A minibinder against a Sphingomonadales PepSY domain-containing protein

The most distinctive residue of this site was a proline, lodged between an aspartate and a glutamine in a glycine-containing loop of the target, a PepSY domain-containing protein from Sphingomonadales. Against that loop lay a three-helix minibinder of 63 residues. All structures and binding effects described here were computed rather than measured, and they may be mistaken.

Target sequence: MSRVGSTLLLSLLAAACAGEPESPSDATAVNTSGKRDVPVAEVPAEVLAAARAEQGDFTIDEAEIETRDGRSYYDVGGTLADGTEIEFDVMQEEDGQWRVVETQRDIALSETPLPVRETLTGHDGAFSPTRIIESVQADGLVIYELYGPDGNDPQGRKLEIRWDGESADLLAREWEH

Starting binder: MDILDYVARAGARHPRWFAAYFEATMRPYREQAAGLSPEERAERAEEYFDQFVQNFYQQARRR

Backbone model:
């Protein structure tokens, strides 16, 4: 191993990402959050219809099923025509119908509202986020989740900023989804 | 699945995020590398790569 540099590591990870076979054990071990991978073909048509009614066309890339608080959820991940990564959290209601309760997009910082960026830069714990998720709630409230690595904390750094269309507020604790 | 398998799969699904985290985490290593012996570079690069793996893994699991 004469070179441990990013070129070797990146090539290994890229090859693993590109060529990794589907595994029957996808539902196991590390994914201890209670989420289970679901083949795209097995996602109920009603779940996909709910997501498409919310956002229109997208390419479905992955899906997971989870039970939270006695309710079934599908997390449906996909890609918009412009390349934006999008996810839908789709909840089964008591009557058995499926409803989107959260829509999330991976976006650039420049795509956030100015008051959100001003809230970030005015915060003592500000950092340069390396991932930003725009999370639109069922009631139209928006949560911006700002993530970054932290060499001193395996959990990394995270800030959440609430946006109601007019003002932005930094949340003192994680938003309940 | 072990941590590296999870990271590889999550990175395949989120290539922009994977690249941004990798660059952000490895930048301090690259800034200091010129002052290190080849053996020290290997050790330091592994330490920063481990940090990248942990941060990416933990934040990917939150979703």
């Amino acid at each position: 191993m004469s070179r441990v540099g990013s070129t070797l590591l990146l090539s290994l990870l890229a090859a693993a990402c590109a060529g990794e076979p589907e595994s029957p054990s996808d539902a196991t071990a590390v994914n201890t959050s209670g989420k289970r991978d679901v083949p795209v073909a097995e996602v109920p048509a009603e779940v996909l219809a709910a997501a498409r009614a919310e956002q229109g066309d997208f390419t479905i890339d992955e899906a997971e099923i989870e039970t939270r608080d006695g309710r079934s959820y599908y997390d449906v991940g996909g890609t918009l025509a412009d390349g934006t990564e999008i996810e839908f959290d789709v909840m089964q209601e008591e009557d058995g119908q499926w409803r989107v309760v959260e829509t999330q997009r991976d976006i650039a910082l420049s795509e956030t509202p100015l008051p959100v960026r001003e809230t970030l830069t005015g915060h003592d714990g500000a950092f340069s986020p390396t991932r930003i998720i725009e999370s639109v709630q069922a009631d139209g409230l928006v949560i911006y989740e700002l993530y970054g690595p932290d060499g001193n904390d395996p959990q990394g750094r995270k800030l959440e900023i609430r946006w109601d269309g007019e003002s932005a507020d930094l949340l003192a604790r994680e938003w309940e989804h | 699945m072990d941590i590296l398998d999870y990271v590889a799969r999550a990175g395949a699904r989120h290539p922009r995020w994977f690249a941004a985290y990798f660059e952000a985490t490895m930048r301090p290593y690259r800034e200091q590398a010129a002052g290190l012996s080849p053996e020290e570079r290997a050790e330091r690069a592994e330490e920063y790569f481990d940090q990248f793996v942990q941060n990416f893994y933990q934040q990917a699991r939150r979703r």

That proline was the target's P154. From the binder's third helix, Q54 and Q58 rested against it, while N55 and Q59 hydrogen bonded to the backbone in and around its loop. On the second helix, Y21 and W17 lay against the target's T130 and R131 respectively, and on the first, R13 paired with the target's E62.

The first mutant, D2->Y/Y57->I/Q58->L/Q59->W, was predicted to bind worse than the start, which remained the incumbent. It gave no reliable pose. Q58 had hydrogen bonded to the target's Q155, and Q59 to the backbone of G148, Q155 and R157. Neither leucine nor tryptophan can both donate and accept as an amide does, which made these edits likelier culprits than the other two, whose positions had no steady contacts.

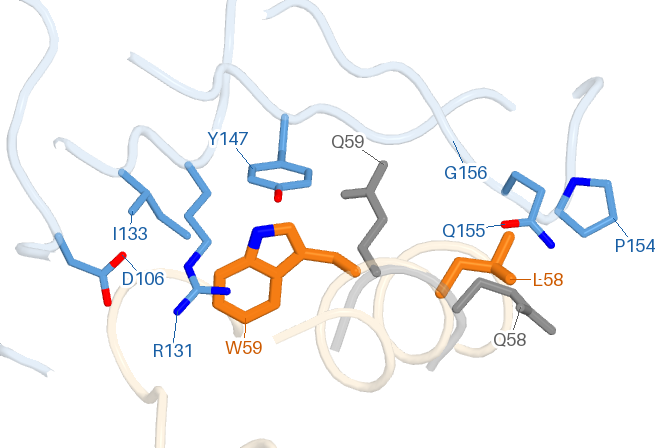
Q59->W and Q58->L laid onto the incumbent's pose near the target's Y147, P154 and Q155, with old side chains gray, new ones orange and target residues blue. The close-ups each come from a single predicted structure, whose polar contacts are dashed; some don't hold up in repeat predictions, and the text doesn't count them.

With D2->S/R9->K/G11->Y/R63->G, predicted binding stayed about the same, and the edits were dropped. The terminal glycine lost R63's backbone hydrogen bond to the target's K35, while the binder's K9 gained salt bridges to the target's D37 and E64. The pose shifted, and gains and losses may have cancelled.

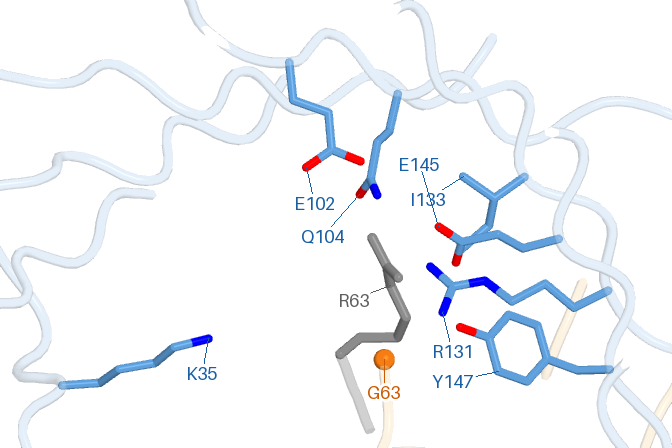
R63->G near the target's K35, Q104 and Y147.

R9->V/A20->T/Q59->R/R63->K was predicted to bind worse and could not be placed with confidence. Q59 had been the most engaged of these residues. Arginine is longer and its side chain cannot accept a hydrogen bond, so it may have fitted the target's backbone poorly, though that edit was not isolated.

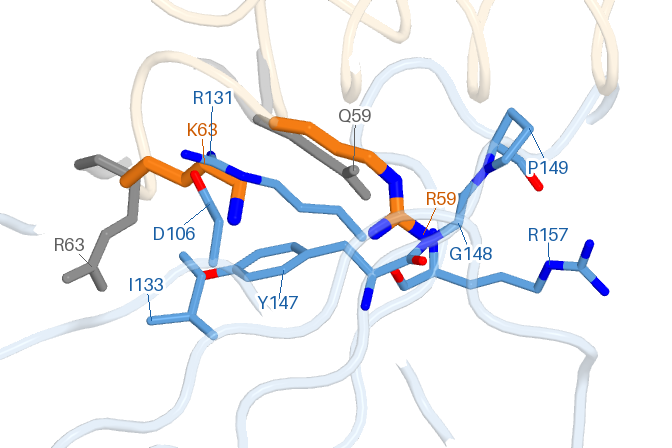
Q59->R and R63->K laid onto the incumbent's pose near the target's R131, Y147 and G148.

The mutant Y6->L/R16->K/F49->M/Q51->M was also predicted to bind worse, with no dependable pose. The binder's F49 had leaned on the target's L9 and L13, and Q51 on its G151. Flexible methionines might have supported that packing less well, but the four edits could not be separated.

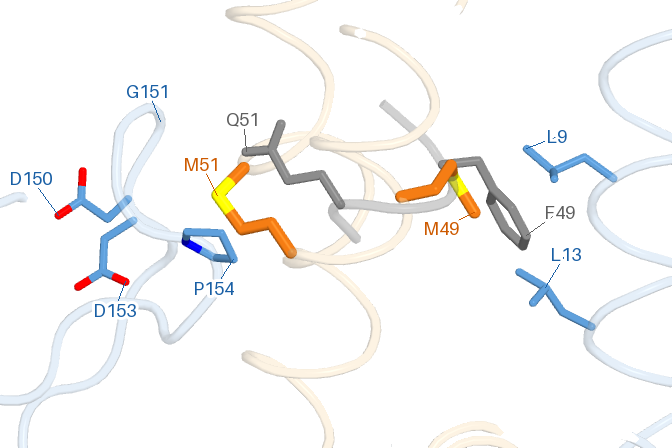
Q51->M and F49->M with the target's L9, L13 and G151.

Q58->N alone made no real difference to predicted binding and was not kept. The shorter amide still touched the target's Q155 but moved its hydrogen bond to the backbone of P154, apparently a fair exchange.

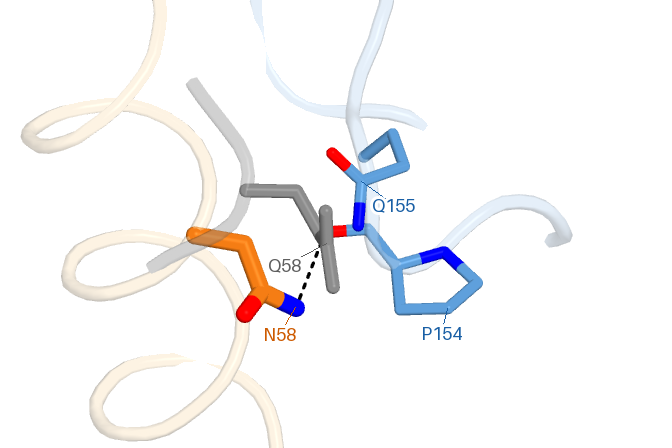
Q58->N beside the target's P154 and Q155.

E46->I was predicted to bind about as well as the incumbent and was set aside. Neither side chain at this third-helix position made steady contact with the target, so removing the charge presumably mattered little.

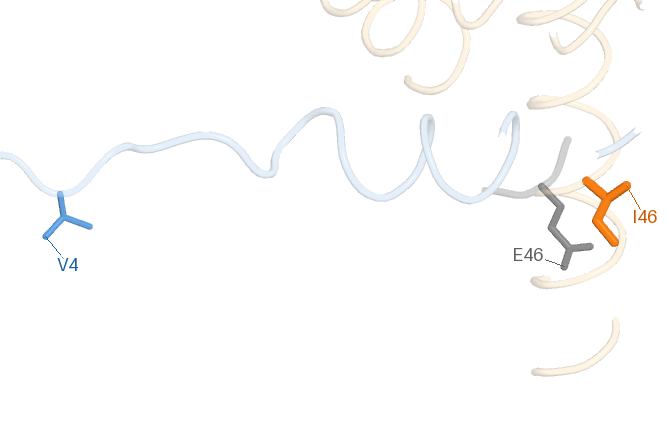
E46->I with the target's V4.

For M1->R/R9->M/R61->D/R62->K, the prediction was worse binding. The binder's R62 had formed a salt bridge with the target's E174 while sitting near the like charge of K158. Lysine retained the positive charge, and without a trustworthy pose the contacts did not explain the loss.

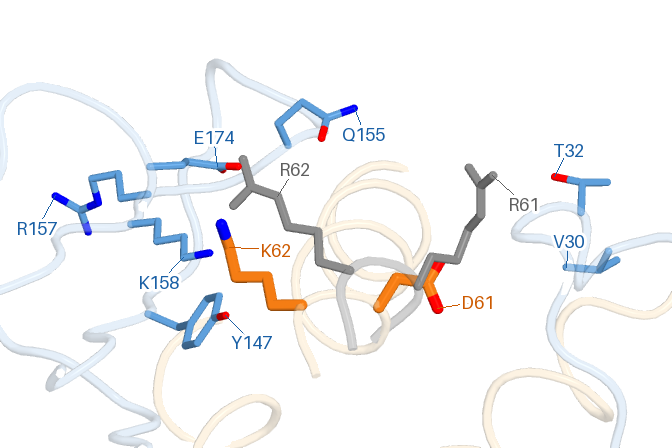
R62->K and R61->D laid onto the incumbent's pose near the target's T32, K158 and E174.

F18->Y/Q51->H/Q59->E/R61->K was predicted to bind worse, and its placement was uncertain. Glutamate has nearly the shape of glutamine but lacks the amide NH2 that can donate to backbone carbonyls. That could have undone Q59's hold around the target's G148, although the other edits may have contributed.

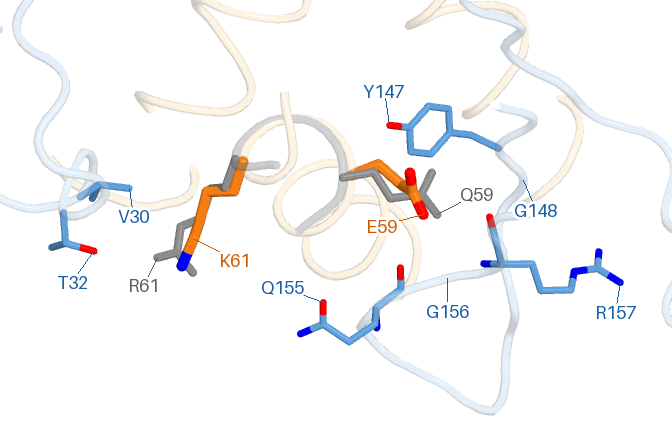
Q59->E and R61->K laid onto the incumbent's pose near the target's G148, Q155 and R157.

Q58->S left predicted binding essentially unchanged, and the start remained the incumbent. Serine gave up the packing against the target's P154 but hydrogen bonded to both the side chain and backbone of Q155. Position 58 seemed to accept polar groups of quite different lengths.

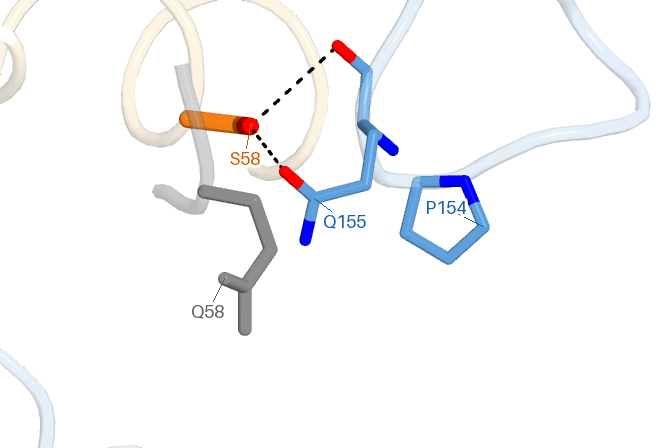
Q58->S beside the target's P154 and Q155.

The single edit A12->I was predicted to bind worse and yielded no reliable pose. This first-helix alanine had no steady target contact to lose. A hydrophobic, beta-branched replacement may have disturbed the helix, but the contacts offered no answer.

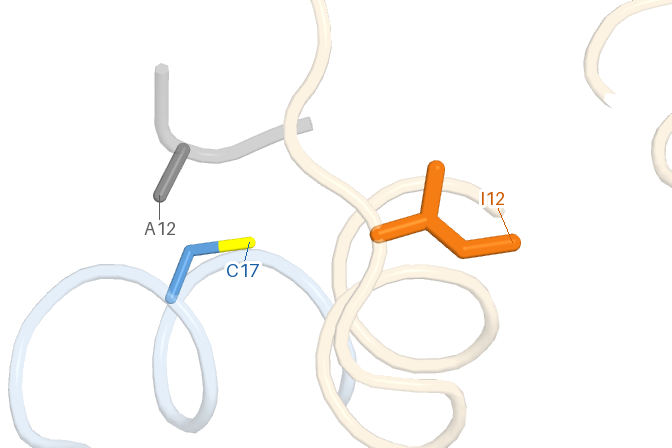
A12->I laid onto the incumbent's pose near the target's C17.

The single edit Y21->H was predicted to bind far better, and this mutant became the incumbent. Tyrosine had lain across the target's T130, G148 and P149, hydrogen bonding to the G148 backbone. Histidine stayed against P149 and bonded to T130 instead. As the pose shifted, the binder's H14 gained a hydrogen bond to the target's R131, its V7 and A8 met the target's L12 and A16, and its R62 no longer crowded the target's K158. The smaller ring probably let the whole binder settle more favorably.

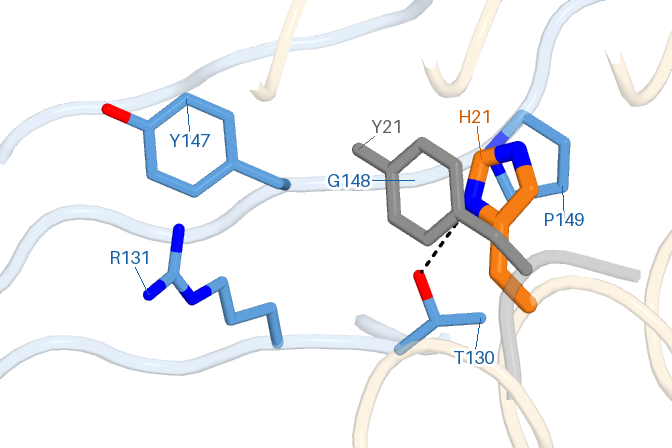
Y21->H with the target's T130, G148 and P149.

On that background, P28->I was predicted to bind worse. Neither residue held a steady target contact, but elsewhere the binder's A8 left the target's A16 while F49 picked up the target's L8. The proline may have shaped the second helix in a useful way.

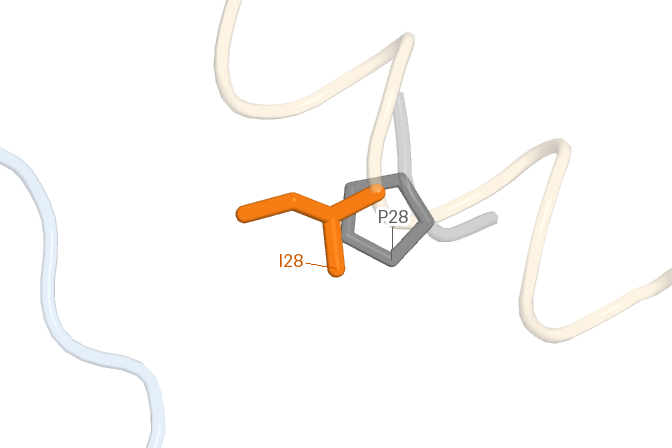
P28->I, with no target residue close enough to be drawn.

P15->K was predicted to bind far worse, and no convincing pose emerged. The proline had only grazed the target's E85. It sat at the start of the second helix, where its rigidity plausibly helped position the binder's neighboring H14 and W17.

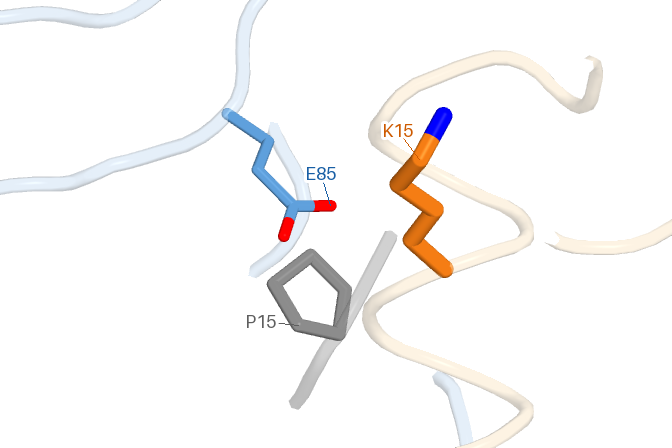
P15->K laid onto the incumbent's pose near the target's E85.

Predicted binding hardly moved with D5->E, which was not retained. Neither acid engaged the target steadily. The binder's V7 and A8 lost their packing, suggesting that those contacts were dispensable.

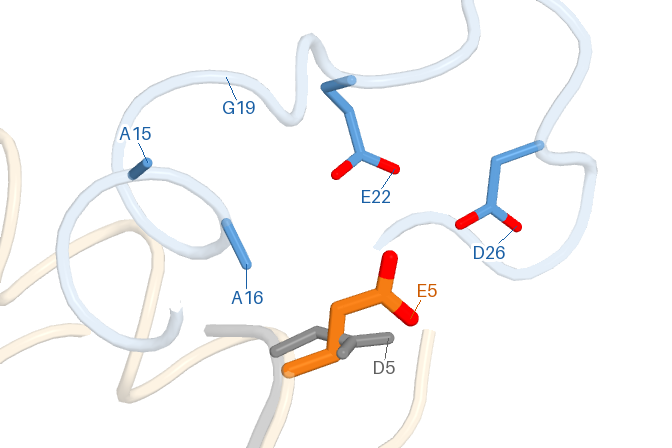
D5->E near the target's A15, A16 and E22.

The N55->F mutant was predicted to bind far worse. Asparagine had hydrogen bonded to the target's backbone at D150, D153 and P154, whereas phenylalanine merely rested on Q155 and G156. The pose moved, and the binder's Q51 and Q58 also lost interactions with the loop. As a lone edit, this was the clearest sign that a hydrophobic ring could not replace a small amide there.

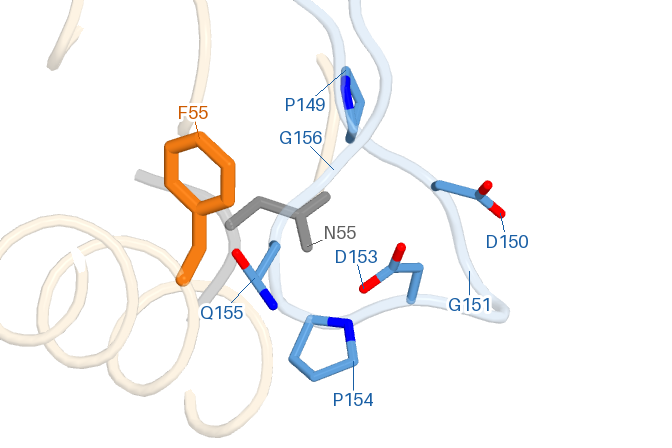
N55->F with the target's loop from P149 to G156.

V7->M/R9->F/Q59->R/R63->L was likewise predicted to bind far worse, with no settled pose. It removed the charge by which the binder's R9 now paired with the target's D37, and again replaced the Q59 amide. Either change could have been costly.

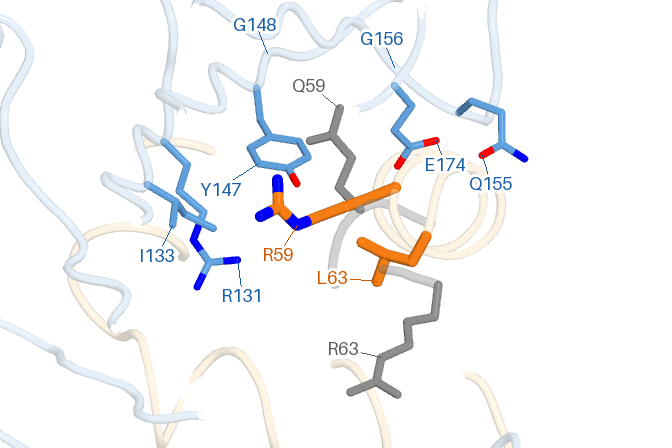
Q59->R and R63->L laid onto the incumbent's pose near the target's I133, Y147 and G148.

D5->E/A12->R/Q54->L/Q58->N was predicted to bind better, and all four edits joined H21 in the new incumbent. N58 again bonded to the backbone of the target's P154, which L54 only brushed, as Q54 had. The binder's E5 and R12 had no steady partners. Since D5->E and Q58->N had each been neutral earlier, the gain may have come from the other two or from the combination, but the contacts did not explain it. Tolerance of arginine at position 12 also argued that size alone had not been isoleucine's problem.

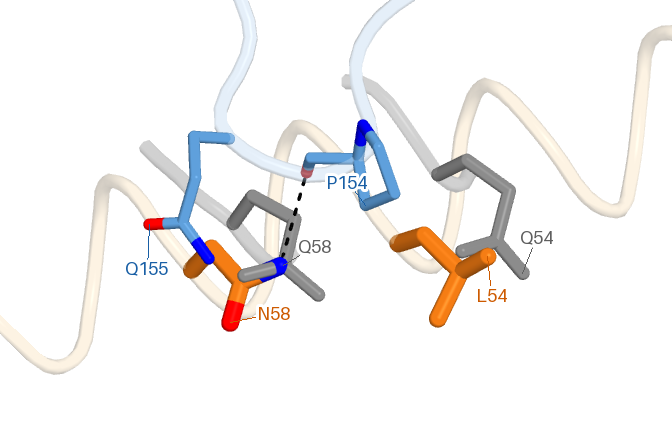
Q58->N and Q54->L beside the target's P154 and Q155.

Against this incumbent, A8->K/Q59->M/R61->I/R63->N was predicted to bind far worse. Methionine still lay against the target's Y147 but made none of Q59's backbone hydrogen bonds. N63 bonded to Y147, giving up R63's contacts with the target's K35, Q104 and I133. Packing alone seemed insufficient at position 59, though the losses at 63 may have shared the blame.

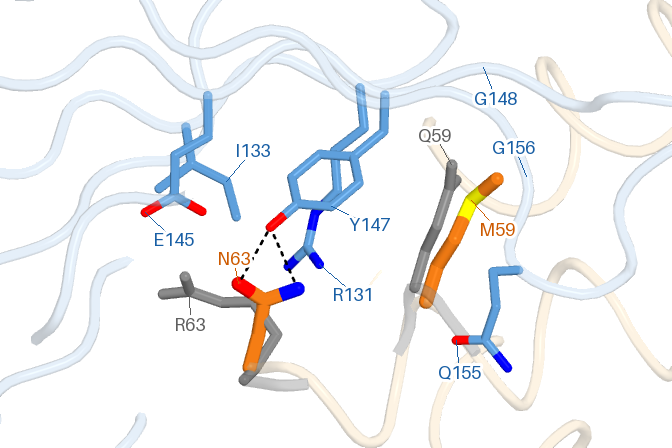
R63->N and Q59->M near the target's I133, Y147 and G148.

A20->T/F22->I/N58->H/R62->Y was predicted to bind worse. T20 added a hydrogen bond to the backbone of the target's T130, but I22 lost phenylalanine's contact with the target's L12, and H58 lay against the loop without hydrogen bonding. The binder's H14 also stopped packing against the target's E85. Together these losses probably outweighed the new bond.

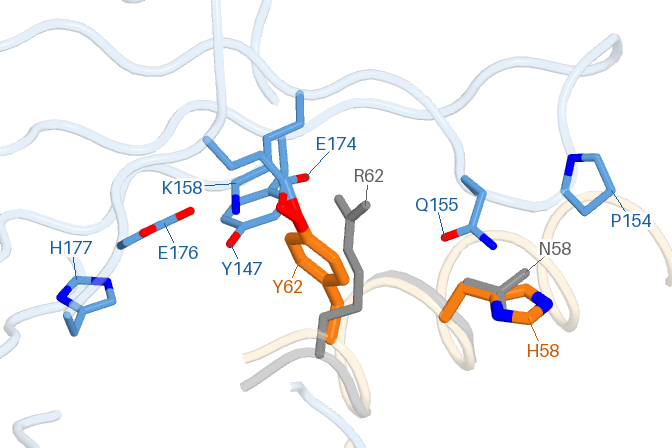
R62->Y and N58->H near the target's Y147, P154, Q155 and K158.

The best design overall therefore carried D5->E/A12->R/Y21->H/Q54->L/Q58->N. It was predicted to bind far better than the start, with a confidently modelled interface.

Final binder: MDILEYVARAGRRHPRWFAAHFEATMRPYREQAAGLSPEERAERAEEYFDQFVLNFYNQARRR

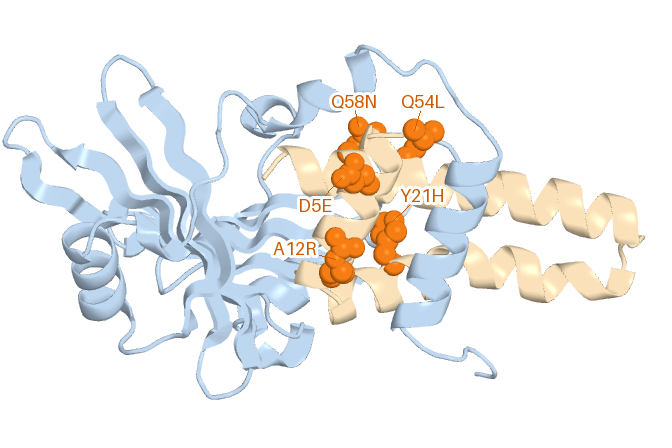
The final complex, with the target pale blue, the binder pale orange and side chains that differ from the start as orange spheres.

For this target, the predictions favored amides on the binder's third helix, with asparagine at 55 and glutamine at 59 bonding to the target's backbone between G148 and R157. The evidence for N55 was direct, while Q59 was only replaced alongside other edits, always with worse predicted binding. Position 58 accepted glutamine, asparagine or serine. At 21, beside the target's T130 and P149, histidine was strongly preferred to tyrosine.

Around that core, the final model placed the binder's R9 and R13 against the target's acidic D37 and E62, H14 and W17 against its R131, and phenylalanines 18, 22 and 49 against its helical leucines, though none of these was tested alone. The predictions argued against trading the backbone-binding amides for hydrophobic or charged groups, against isoleucine at binder position 12, and against replacing the binder's P15 or P28, even though those prolines made little or no contact with the target.